# Side-chain swaps in a minibinder against shikimate kinase

Target, bacterial shikimate kinase: MNIVLIGYRGTGKSVISRILADTLHCQRFSVDEEIVRQAGRSIPEIVEQEGWAGFRKIERELVKKVSAETGSSVIDCGGGVVLDELNVADLKRDGKIILLVSSLEKILERIHQDASRPPLTEGLSFEEEQRQILSERDPKYRAAADCIFDTTHLKPRQTAMKIIELCKKKGWV

Starting binder: SLEARLRDEAEDILVFAIIDEPDEPSAARVFDRVGARLERRSPESRPIVADLRRKFLPGEAAQ

Structure prediction before any mutation:
Amino acid sequence: MNIVLIGYRGTGKSVISRILADTLHCQRFSVDEEIVRQAGRSIPEIVEQEGWAGFRKIERELVKKVSAETGSSVIDCGGGVVLDELNVADLKRDGKIILLVSSLEKILERIHQDASRPPLTEGLSFEEEQRQILSERDPKYRAAADCIFDTTHLKPRQTAMKIIELCKKKGWV
Amino acid sequence: SLEARLRDEAEDILVFAIIDEPDEPSAARVFDRVGARLERRSPESRPIVADLRRKFLPGEAAQ
């Protein structure tokens, strides 16, 4: 059974997925990283060359492939994956979807830590846009999730251990 | 150059704003909202935003 992580950027999905896979001694699979690897180009380059629709098509085909493979993997999904009901159905066939949430303040803090350079429009306008996007997506994320973890006040290892304990309690691992 | 860096930043902001939208009309609405904010903060981004819109969302007419 797969453990599928979803959530908005800055919730710790990438770090937590690595800790989960290491602790459970299983494979980690990142949808976004695999798209980049298969295409040999960055996501912005893919969208520039093939449009938004082209990226969605690539993402859909990859989720279909990953969901069909056997094993117990940790899958790290980009935030748009579960907005397609076909992806949700495929991921739930042999997996459980765990939504990671955090406060906006914590999300912004983590985004800044990962930035390679400061954005020209970062600041109030960036914060306002992140708040709007998060509020629009949150209900859709919650509808897809089998369970939800708030990472606002937890270190990544604490979150990963709580996820493992929940999965054991529910008989998912 | 400064113009190249402005384009790269605008591209990153706009891609990450729209990439997770559930359909192309929704992506276009978010693109236009975020693009308008970019243009208010950096008016020199206007031709860049227009070019990126044509490339990212070729099936969606501008509002």
């Amino acid at each position: 059974m797969n453990i599928v992580l979803i959530g908005y950027r800055g919730t710790g999905k990438s770090v937590i997925s690595r800790i989960l896979a290491d602790t459970l001694h299983c494979q980690r699979f990142s949808v976004d990283e695999e798209i980049v690897r298969q295409a040999g180009r960055s996501i912005p380059e893919i969208v520039e060359q093939e449009g938004w629709a082209g990226f969605r098509k690539i993402e859909r085909e990859l989720v279909k492939k990953v969901s069909a493979e056997t094993g117990s993997s940790v899958i790290d999904c980009g935030g748009g994956v579960v907005l397609d009901e076909l992806n949700v159905a495929d991921l739930k066939r042999d997996g459980k979807i765990i939504l990671l949430v955090s406060s906006l303040e914590k999300i912004l803090e983590r985004i800044h830590q990962d930035a390679s350079r400061p954005p020209l429009t970062e600041g109030l306008s960036f914060e306002e846009e992140q708040r709007q996007i998060l509020s629009e997506r949150d209900p859709k994320y919650r509808a897809a999730a089998d369970c939800i973890f708030d990472t606002t006040h937890l270190k990544p290892r604490q979150t990963a251990m709580k996820i493992i304990e929940l999965c054991k309690k529910k008989g998912w691992v | 150059s400064l113009e190249a860096r402005l384009r790269d930043e605008a591209e990153d902001i706009l891609v990450f704003a729209i990439i997770d939208e559930p359909d192309e009309p929704s992506a276009a609405r978010v693109f236009d909202r975020v693009g308008a904010r970019l243009e208010r903060r950096s008016p020199e981004s206007r031709p860049i935003v227009a070019d990126l819109r044509r490339k990212f969302l070729p099936g969606e007419a501008a509002q």

Every structure and binding outcome here was predicted, and nothing was measured.

## Design 1: D20H

The predicted verdict on D20H was detrimental, so the starting design stayed. In the binder's first loop, Asp20 had formed salt bridges with target Arg56 and Arg137 and a hydrogen bond to the Gly80 backbone. The histidine variant could not be placed reliably, probably because this site favors a negative charge.

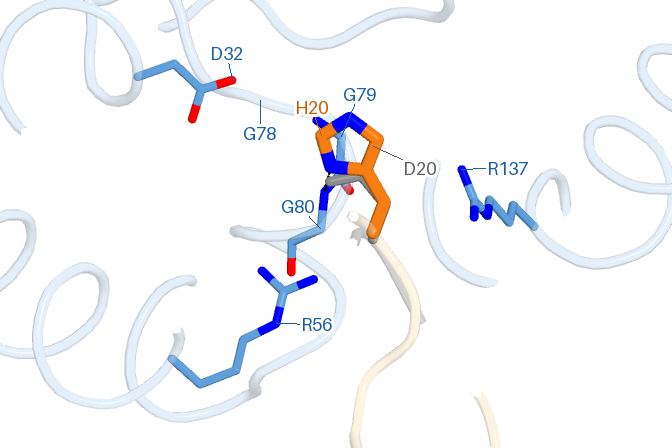
D20H, with the old side chain gray, the new one orange, and target residues including Arg56, Gly80 and Arg137 blue. In every panel, a dashed line is a polar contact in that particular model; some don't hold up in repeat predictions, and the text doesn't count them.

## Design 2: S42H

Relative to the start, S42H strengthened the predicted association and was kept. The binder's loop residue Ser42 had no consistent partner, whereas histidine grazed target Leu120, Thr121 and Glu122. Binder Leu2 and Arg5 also settled against target Leu120, so the benefit may have been partly indirect.

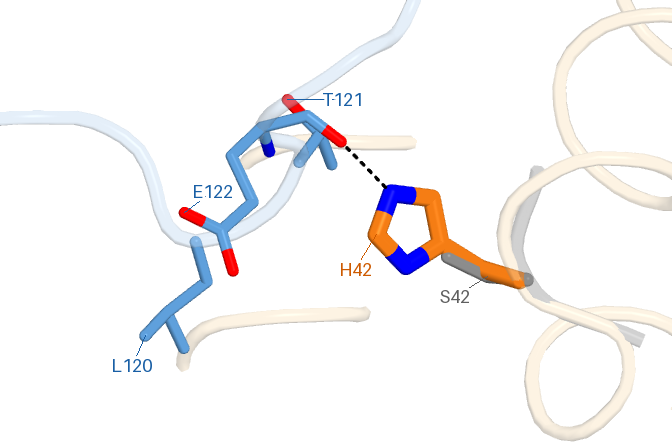
S42H beside target Leu120, Thr121 and Glu122.

## Design 3: I18Q/E24P

The computed binding call for I18Q/E24P was a large loss, and both swaps were discarded. Binder Ile18 in helix 1 and Glu24 in helix 2 had both rested against target Trp52. No convincing complex emerged afterward. Poorer packing around the indole ring was plausible, but neither swap was tested alone.

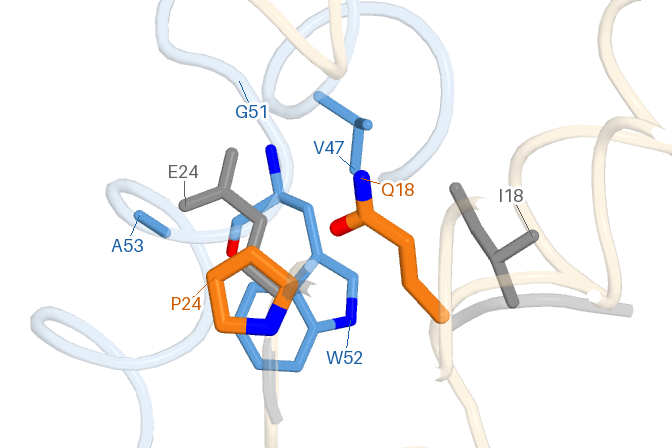
I18Q/E24P overlaid on the earlier pose, near target Val47 and Trp52.

## Design 4: L38W/R41L

The L38W/R41L variant was dropped, with far worse predicted binding. On binder helix 2, Leu38 had brushed target Thr121 and Leu124, while Arg41 hydrogen-bonded to the target's Gly123 backbone. The variant's placement was uncertain. Leucine's side chain cannot donate that bond, and tryptophan may have been too bulky.

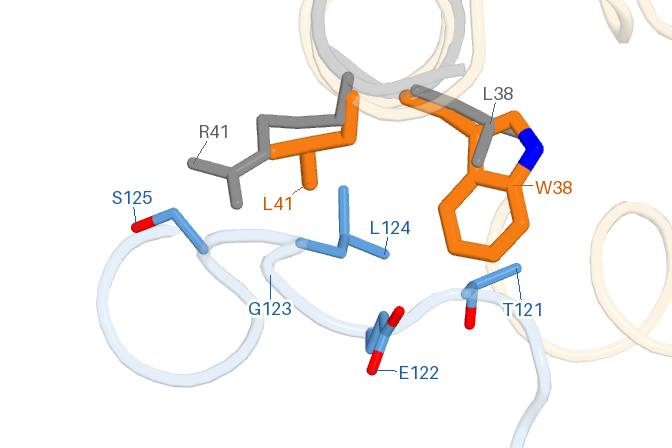
L38W/R41L overlaid on the earlier pose, near target Thr121, Gly123 and Leu124.

## Design 5: E11L/R33M

With E11L/R33M swapped in, the design ended up a far stronger predicted binder and became the best design so far. In binder helix 1, Leu11 kept the contact with target Pro44 while removing a negative charge beside Glu48. In helix 2, Met33 traded a salt bridge with target Glu129 for packing against Glu129 and Ile133, and binder Arg29 gained a bridge to target Glu136. Reduced repulsion, added packing or both could have helped.

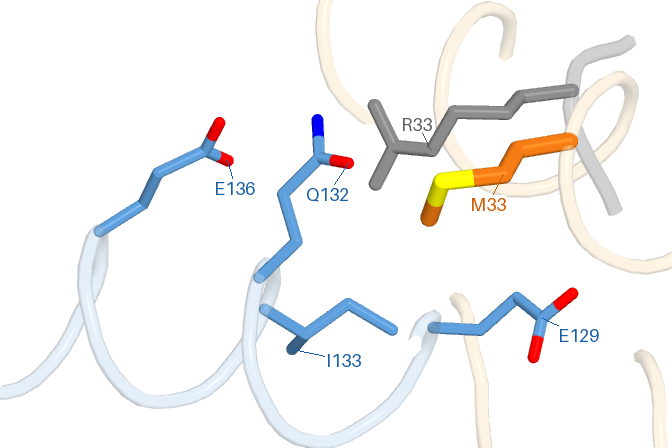
R33M beside target Glu129, Ile133 and Glu136.

## Design 6: R29N/R37Y

R29N/R37Y was judged strongly detrimental to predicted binding and was set aside. These arginines on binder helix 2 had paired with target Glu136 and Glu129, respectively. The variant found no dependable docking position, plausibly because two neutral side chains could not complement that acidic surface.

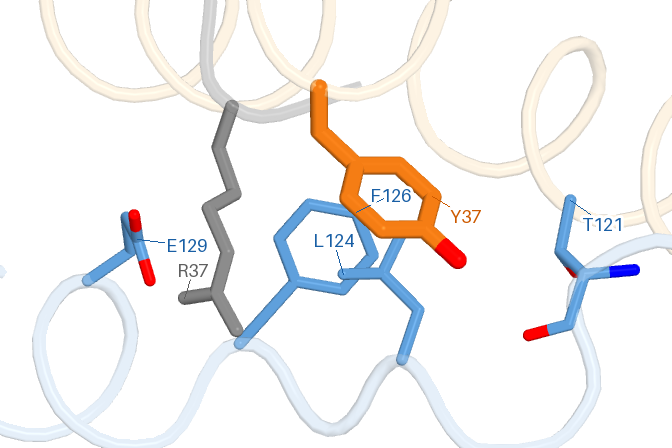
R37Y overlaid on the earlier pose, near target Leu124, Phe126 and Glu129.

## Design 7: I19W/R37H

Relative to the best design so far, I19W/R37H greatly weakened the modelled association and was rejected. Binder Ile19, ending helix 1, had lain against target Phe55, and binder Arg37 had bridged to target Glu129. With no trustworthy new structure, crowding by tryptophan and loss of charge both remained possible causes.

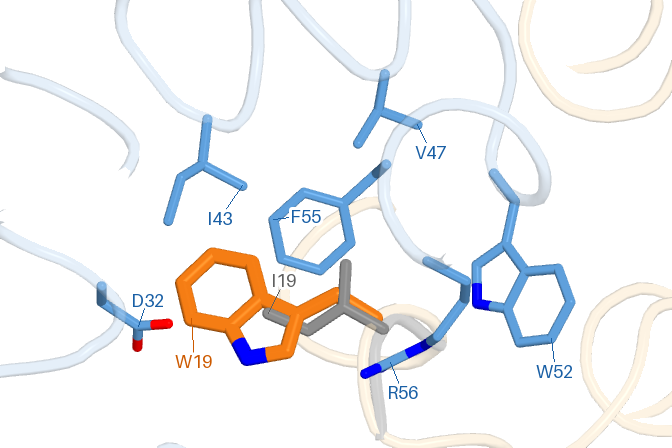
I19W among target Ile43, Trp52, Phe55 and Arg56.

## Design 8: V15L

The predicted call for V15L was a large loss, so valine stayed. From binder helix 1, both side chains touched target Pro44 and Val47, but neighboring Phe16 moved from target Pro44 to Tyr8. Leucine's longer reach may have disturbed a snug fit, though the contacts hardly explained so large an effect.

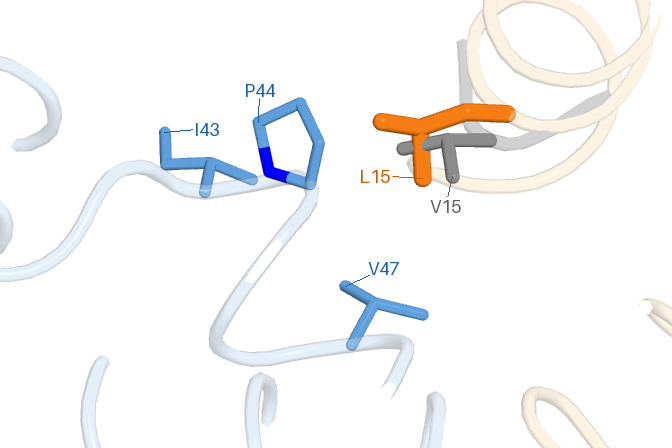
V15L against target Ile43, Pro44 and Val47.

## Design 9: L2I/L38R

The L2I/L38R variant was one to drop, as it was expected to bind worse. Near the binder's N-terminus, Leu2 had leaned on target Leu120, while binder Leu38 skimmed target Thr121, Leu124 and Phe126. Neither replacement held a steady contact, and binder Arg5 also left Leu120. New packing elsewhere apparently did not compensate.

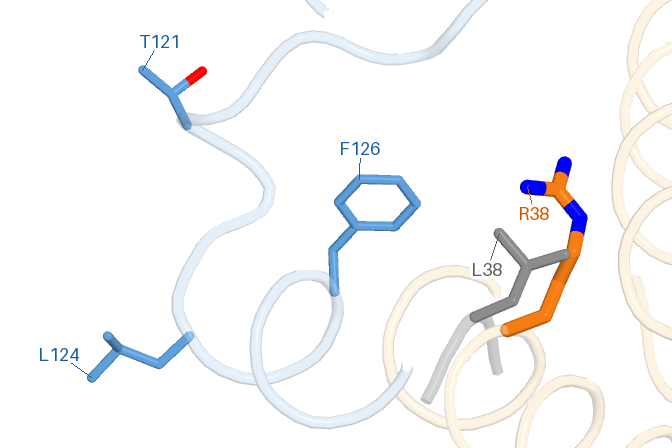
L38R near target Thr121, Leu124 and Phe126.

## Design 10: R5E/E9I/V15H

Swapping in R5E/E9I/V15H gave a far weaker predicted binder, which was not kept. All three sat in binder helix 1, and the pose shifted. Glu5 lost arginine's hydrogen bond to the target's Pro118 backbone. Ile9 met target Arg117 in place of glutamate's hydrogen bonds to Leu120 and Thr121. His15 contacted target Asp32 and Ile43 instead of Pro44 and Val47. Any of these could have contributed.

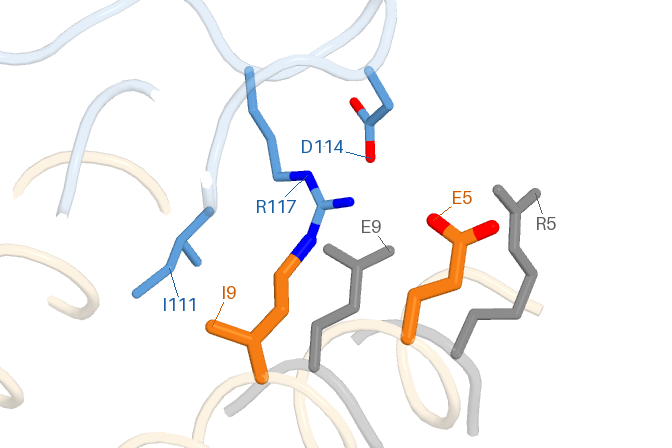
R5E/E9I near target Ile111, Asp114 and Arg117, with the old binder overlaid on the new pose.

## Design 11: M33Y

The computed verdict on M33Y was strongly detrimental, and methionine stayed. Binder Tyr33 still touched target Glu129 but no longer Ile133, and binder Glu9 and Ala17 lost hydrogen bonds to target Thr121 and Arg137, respectively. The rigid ring may have changed how the whole binder sat.

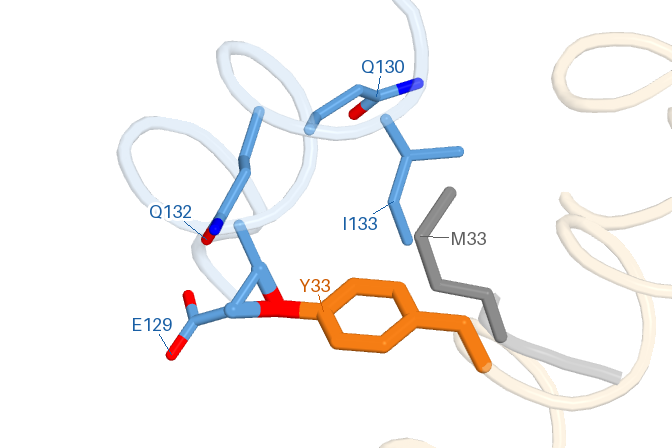
M33Y beside target Glu129, Gln132 and Ile133.

## Design 12: P22Y

Compared with the best design so far, P22Y sharply weakened the predicted association and was discarded. Binder Pro22 had nestled against target Leu83, and the tyrosine variant had no well-defined binding mode. Proline restricts the backbone, so it may have shaped the loop carrying Asp20.

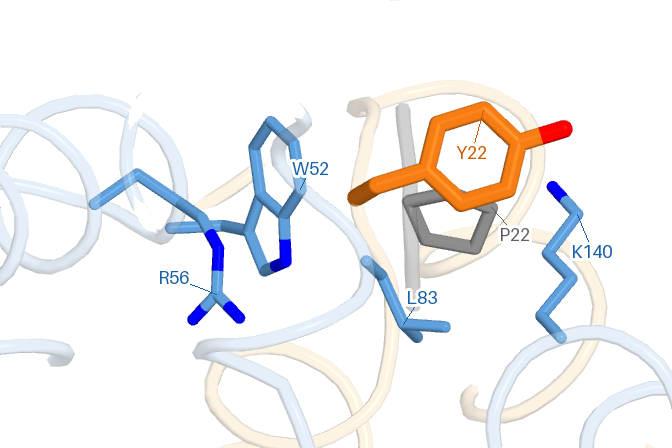
P22Y overlaid on the earlier pose, near target Trp52, Leu83 and Lys140.

## Design 13: D23M

For D23M, the modelled call was a large loss, so aspartate remained. This binder loop residue had only grazed target Trp52, yet the variant could not be docked convincingly. The contacts did not explain this, although aspartate often caps a helix and might have stabilized the start of helix 2.

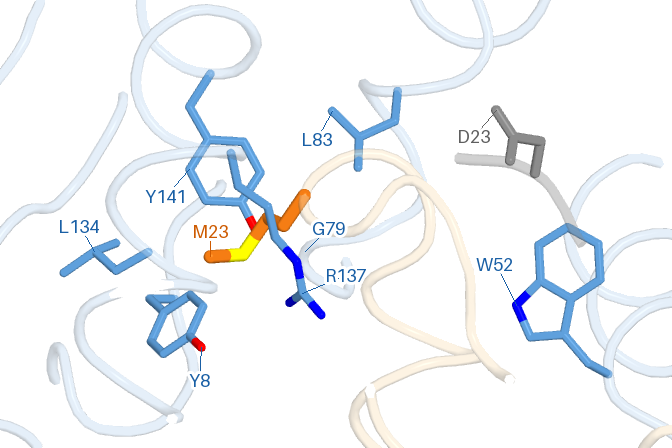
D23M overlaid on the earlier pose, with target Trp52, Leu83 and Arg137.

## Design 14: R41K/K55L

The R41K/K55L variant was dropped for worse predicted binding. Binder Arg41 had rested on target Leu124, whereas lysine just reached Glu122. In binder helix 3, Leu55 gave up lysine's salt bridge with target Glu48 and made only glancing contacts. Either loss could have mattered.

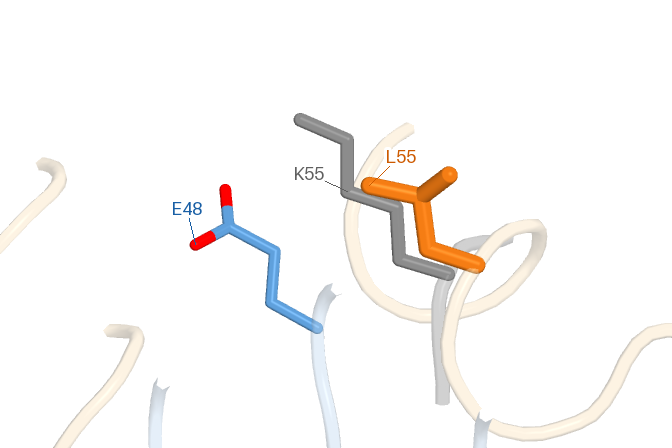
K55L beside target Glu48.

## Design 15: F56I

With F56I swapped in, the design became a stronger predicted binder and was carried forward. In binder helix 3, Ile56 retained the packing against target Val47 and the backbone hydrogen bond with Trp52, while binder Leu52 took over the contact with target Glu48. The smaller hydrophobic side chain perhaps let the helix seat better.

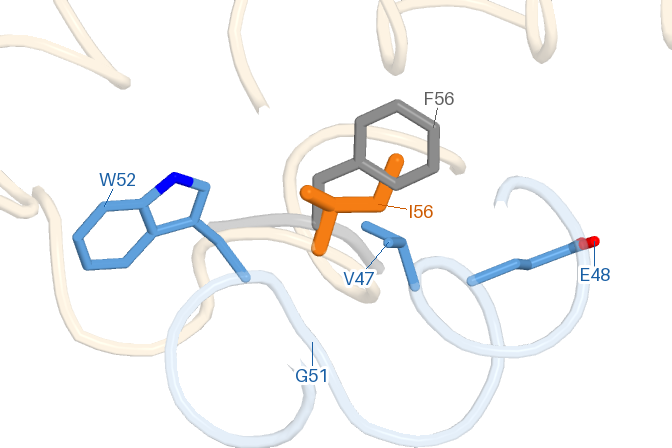
F56I among target Val47, Glu48, Gly51 and Trp52.

## Design 16: F16D/M33R/S45T

F16D/M33R/S45T was judged beneficial in the prediction and became the best design so far. In binder helix 1, Asp16 exchanged phenylalanine's contact with target Pro44 for a salt bridge with Arg9. The restored binder Arg33 bridged to target Glu129 and hydrogen-bonded to Gln132. In helix 3, Thr45 reached target Leu120, where serine had made no lasting contact. Each looked favorable, but their contributions could not be separated.

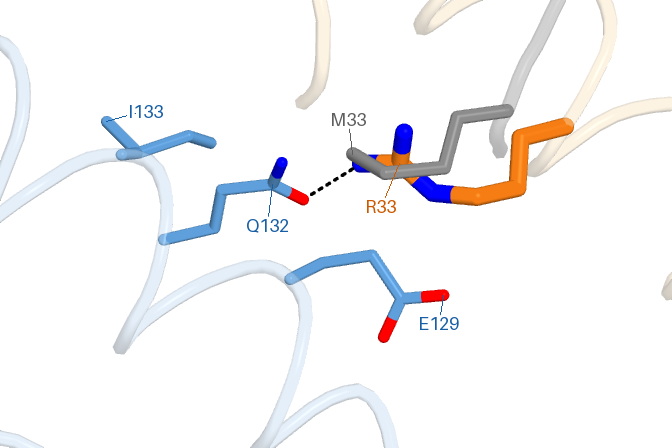
M33R beside target Glu129, Gln132 and Ile133.

## Design 17: I19F

Against the best design so far, I19F greatly weakened the computed association and was rejected. Binder Phe19 kept isoleucine's contacts with target Ile43, Phe55 and Arg56 and added Asp32. No lost contact accounted for the result, though an aromatic ring may have fitted poorly beside that carboxylate.

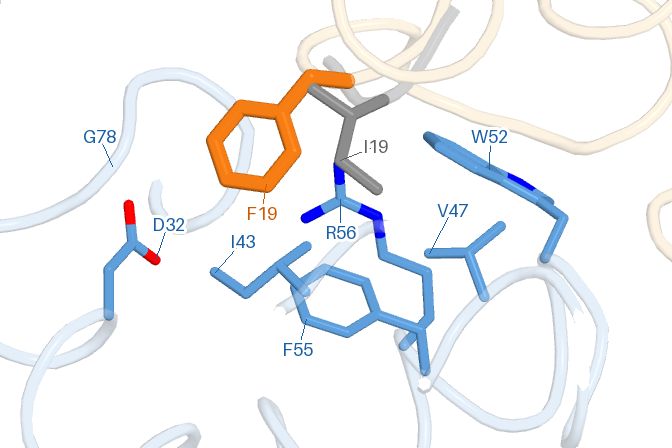
I19F among target Asp32, Ile43, Phe55 and Arg56.

## Design 18: I18Y

The predicted binding call for I18Y was a large loss, so isoleucine stayed. Binder Ile18 had held target Trp52 through both packing and a backbone hydrogen bond, and the variant gave no reliable complex. As with the earlier design containing Gln18, this suggested a preference for a compact, nonpolar side chain.

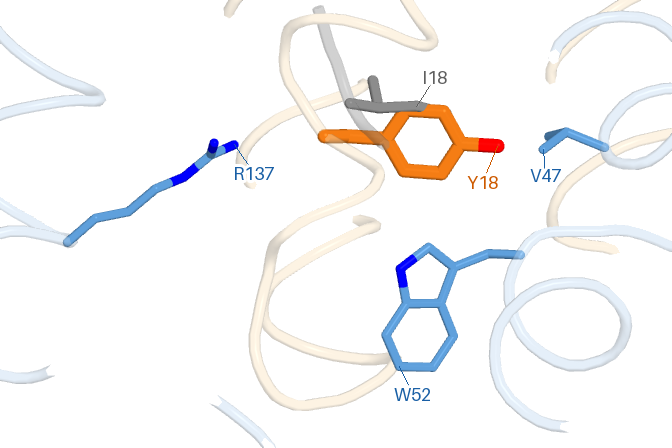
I18Y near target Val47, Trp52 and Arg137.

## Design 19: D12Y/A17L

The D12Y/A17L variant brought no real predicted gain or loss and was not adopted. In binder helix 1, Tyr12 brushed target Pro44 just as aspartate had, while Leu17 gained a contact with target Phe126 that alanine lacked. The added packing was either unimportant or offset by a cost elsewhere.

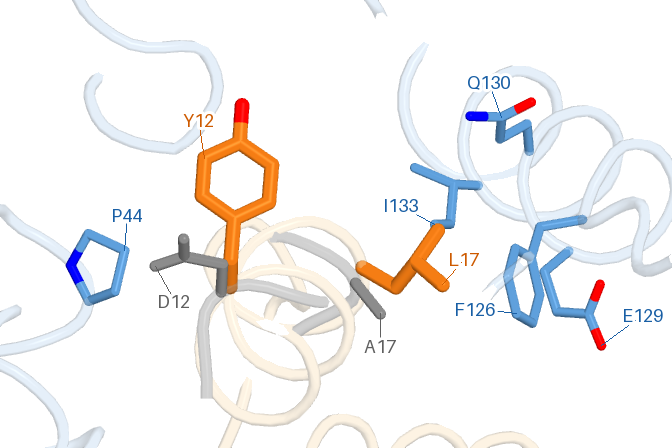
D12Y/A17L with target Pro44, Phe126 and Ile133.

## The final sequence

Design 16 was the best overall, with far better predicted binding than the start. It carried E11L/F16D/S42H/S45T/F56I, with position 33 back at arginine.

Final binder: SLEARLRDEALDILVDAIIDEPDEPSAARVFDRVGARLERRHPETRPIVADLRRKILPGEAAQ

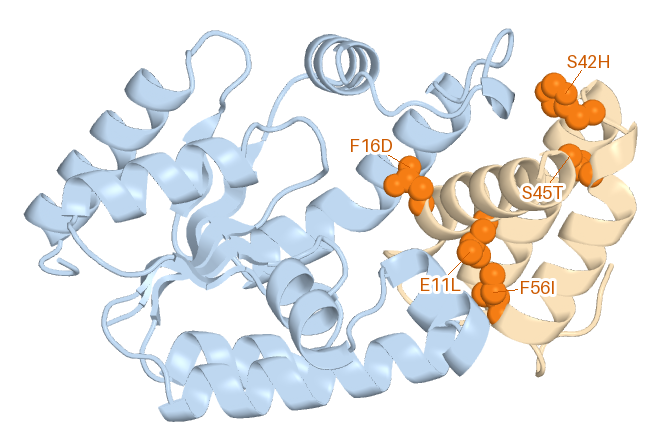
The final complex, with the target pale blue, the binder pale orange and side chains that differ from the start as orange spheres.

## What this target wants from a binder

The predictions favored aliphatic side chains against the target surface spanning Ile43, Pro44, Val47, Trp52 and Phe55, supplied by binder Leu11, Val15, Ile18, Ile19 and Ile56. Fit appeared to matter, since single swaps to larger residues at 15, 18 and 19 were all very costly.

Around that patch, they favored complementary charges: binder Asp20 at target Arg137, Asp16 at target Arg9, Arg7 at target Glu48, and Arg33 and Arg37 at target Glu129. Only Asp20 was tested alone, and methionine also served at 33. Binder Glu9, Ile13, His42 and Thr45 gathered around target Leu120, combining packing with hydrogen bonds to its backbone.

The predictions argued against aromatic rings at binder positions 18, 19 and 33, and against disturbing the loop residues Asp20, Pro22 and Asp23. Less directly, the combined swaps advised keeping binder Glu9 and Arg37 and avoiding an acidic side chain beside target Glu48.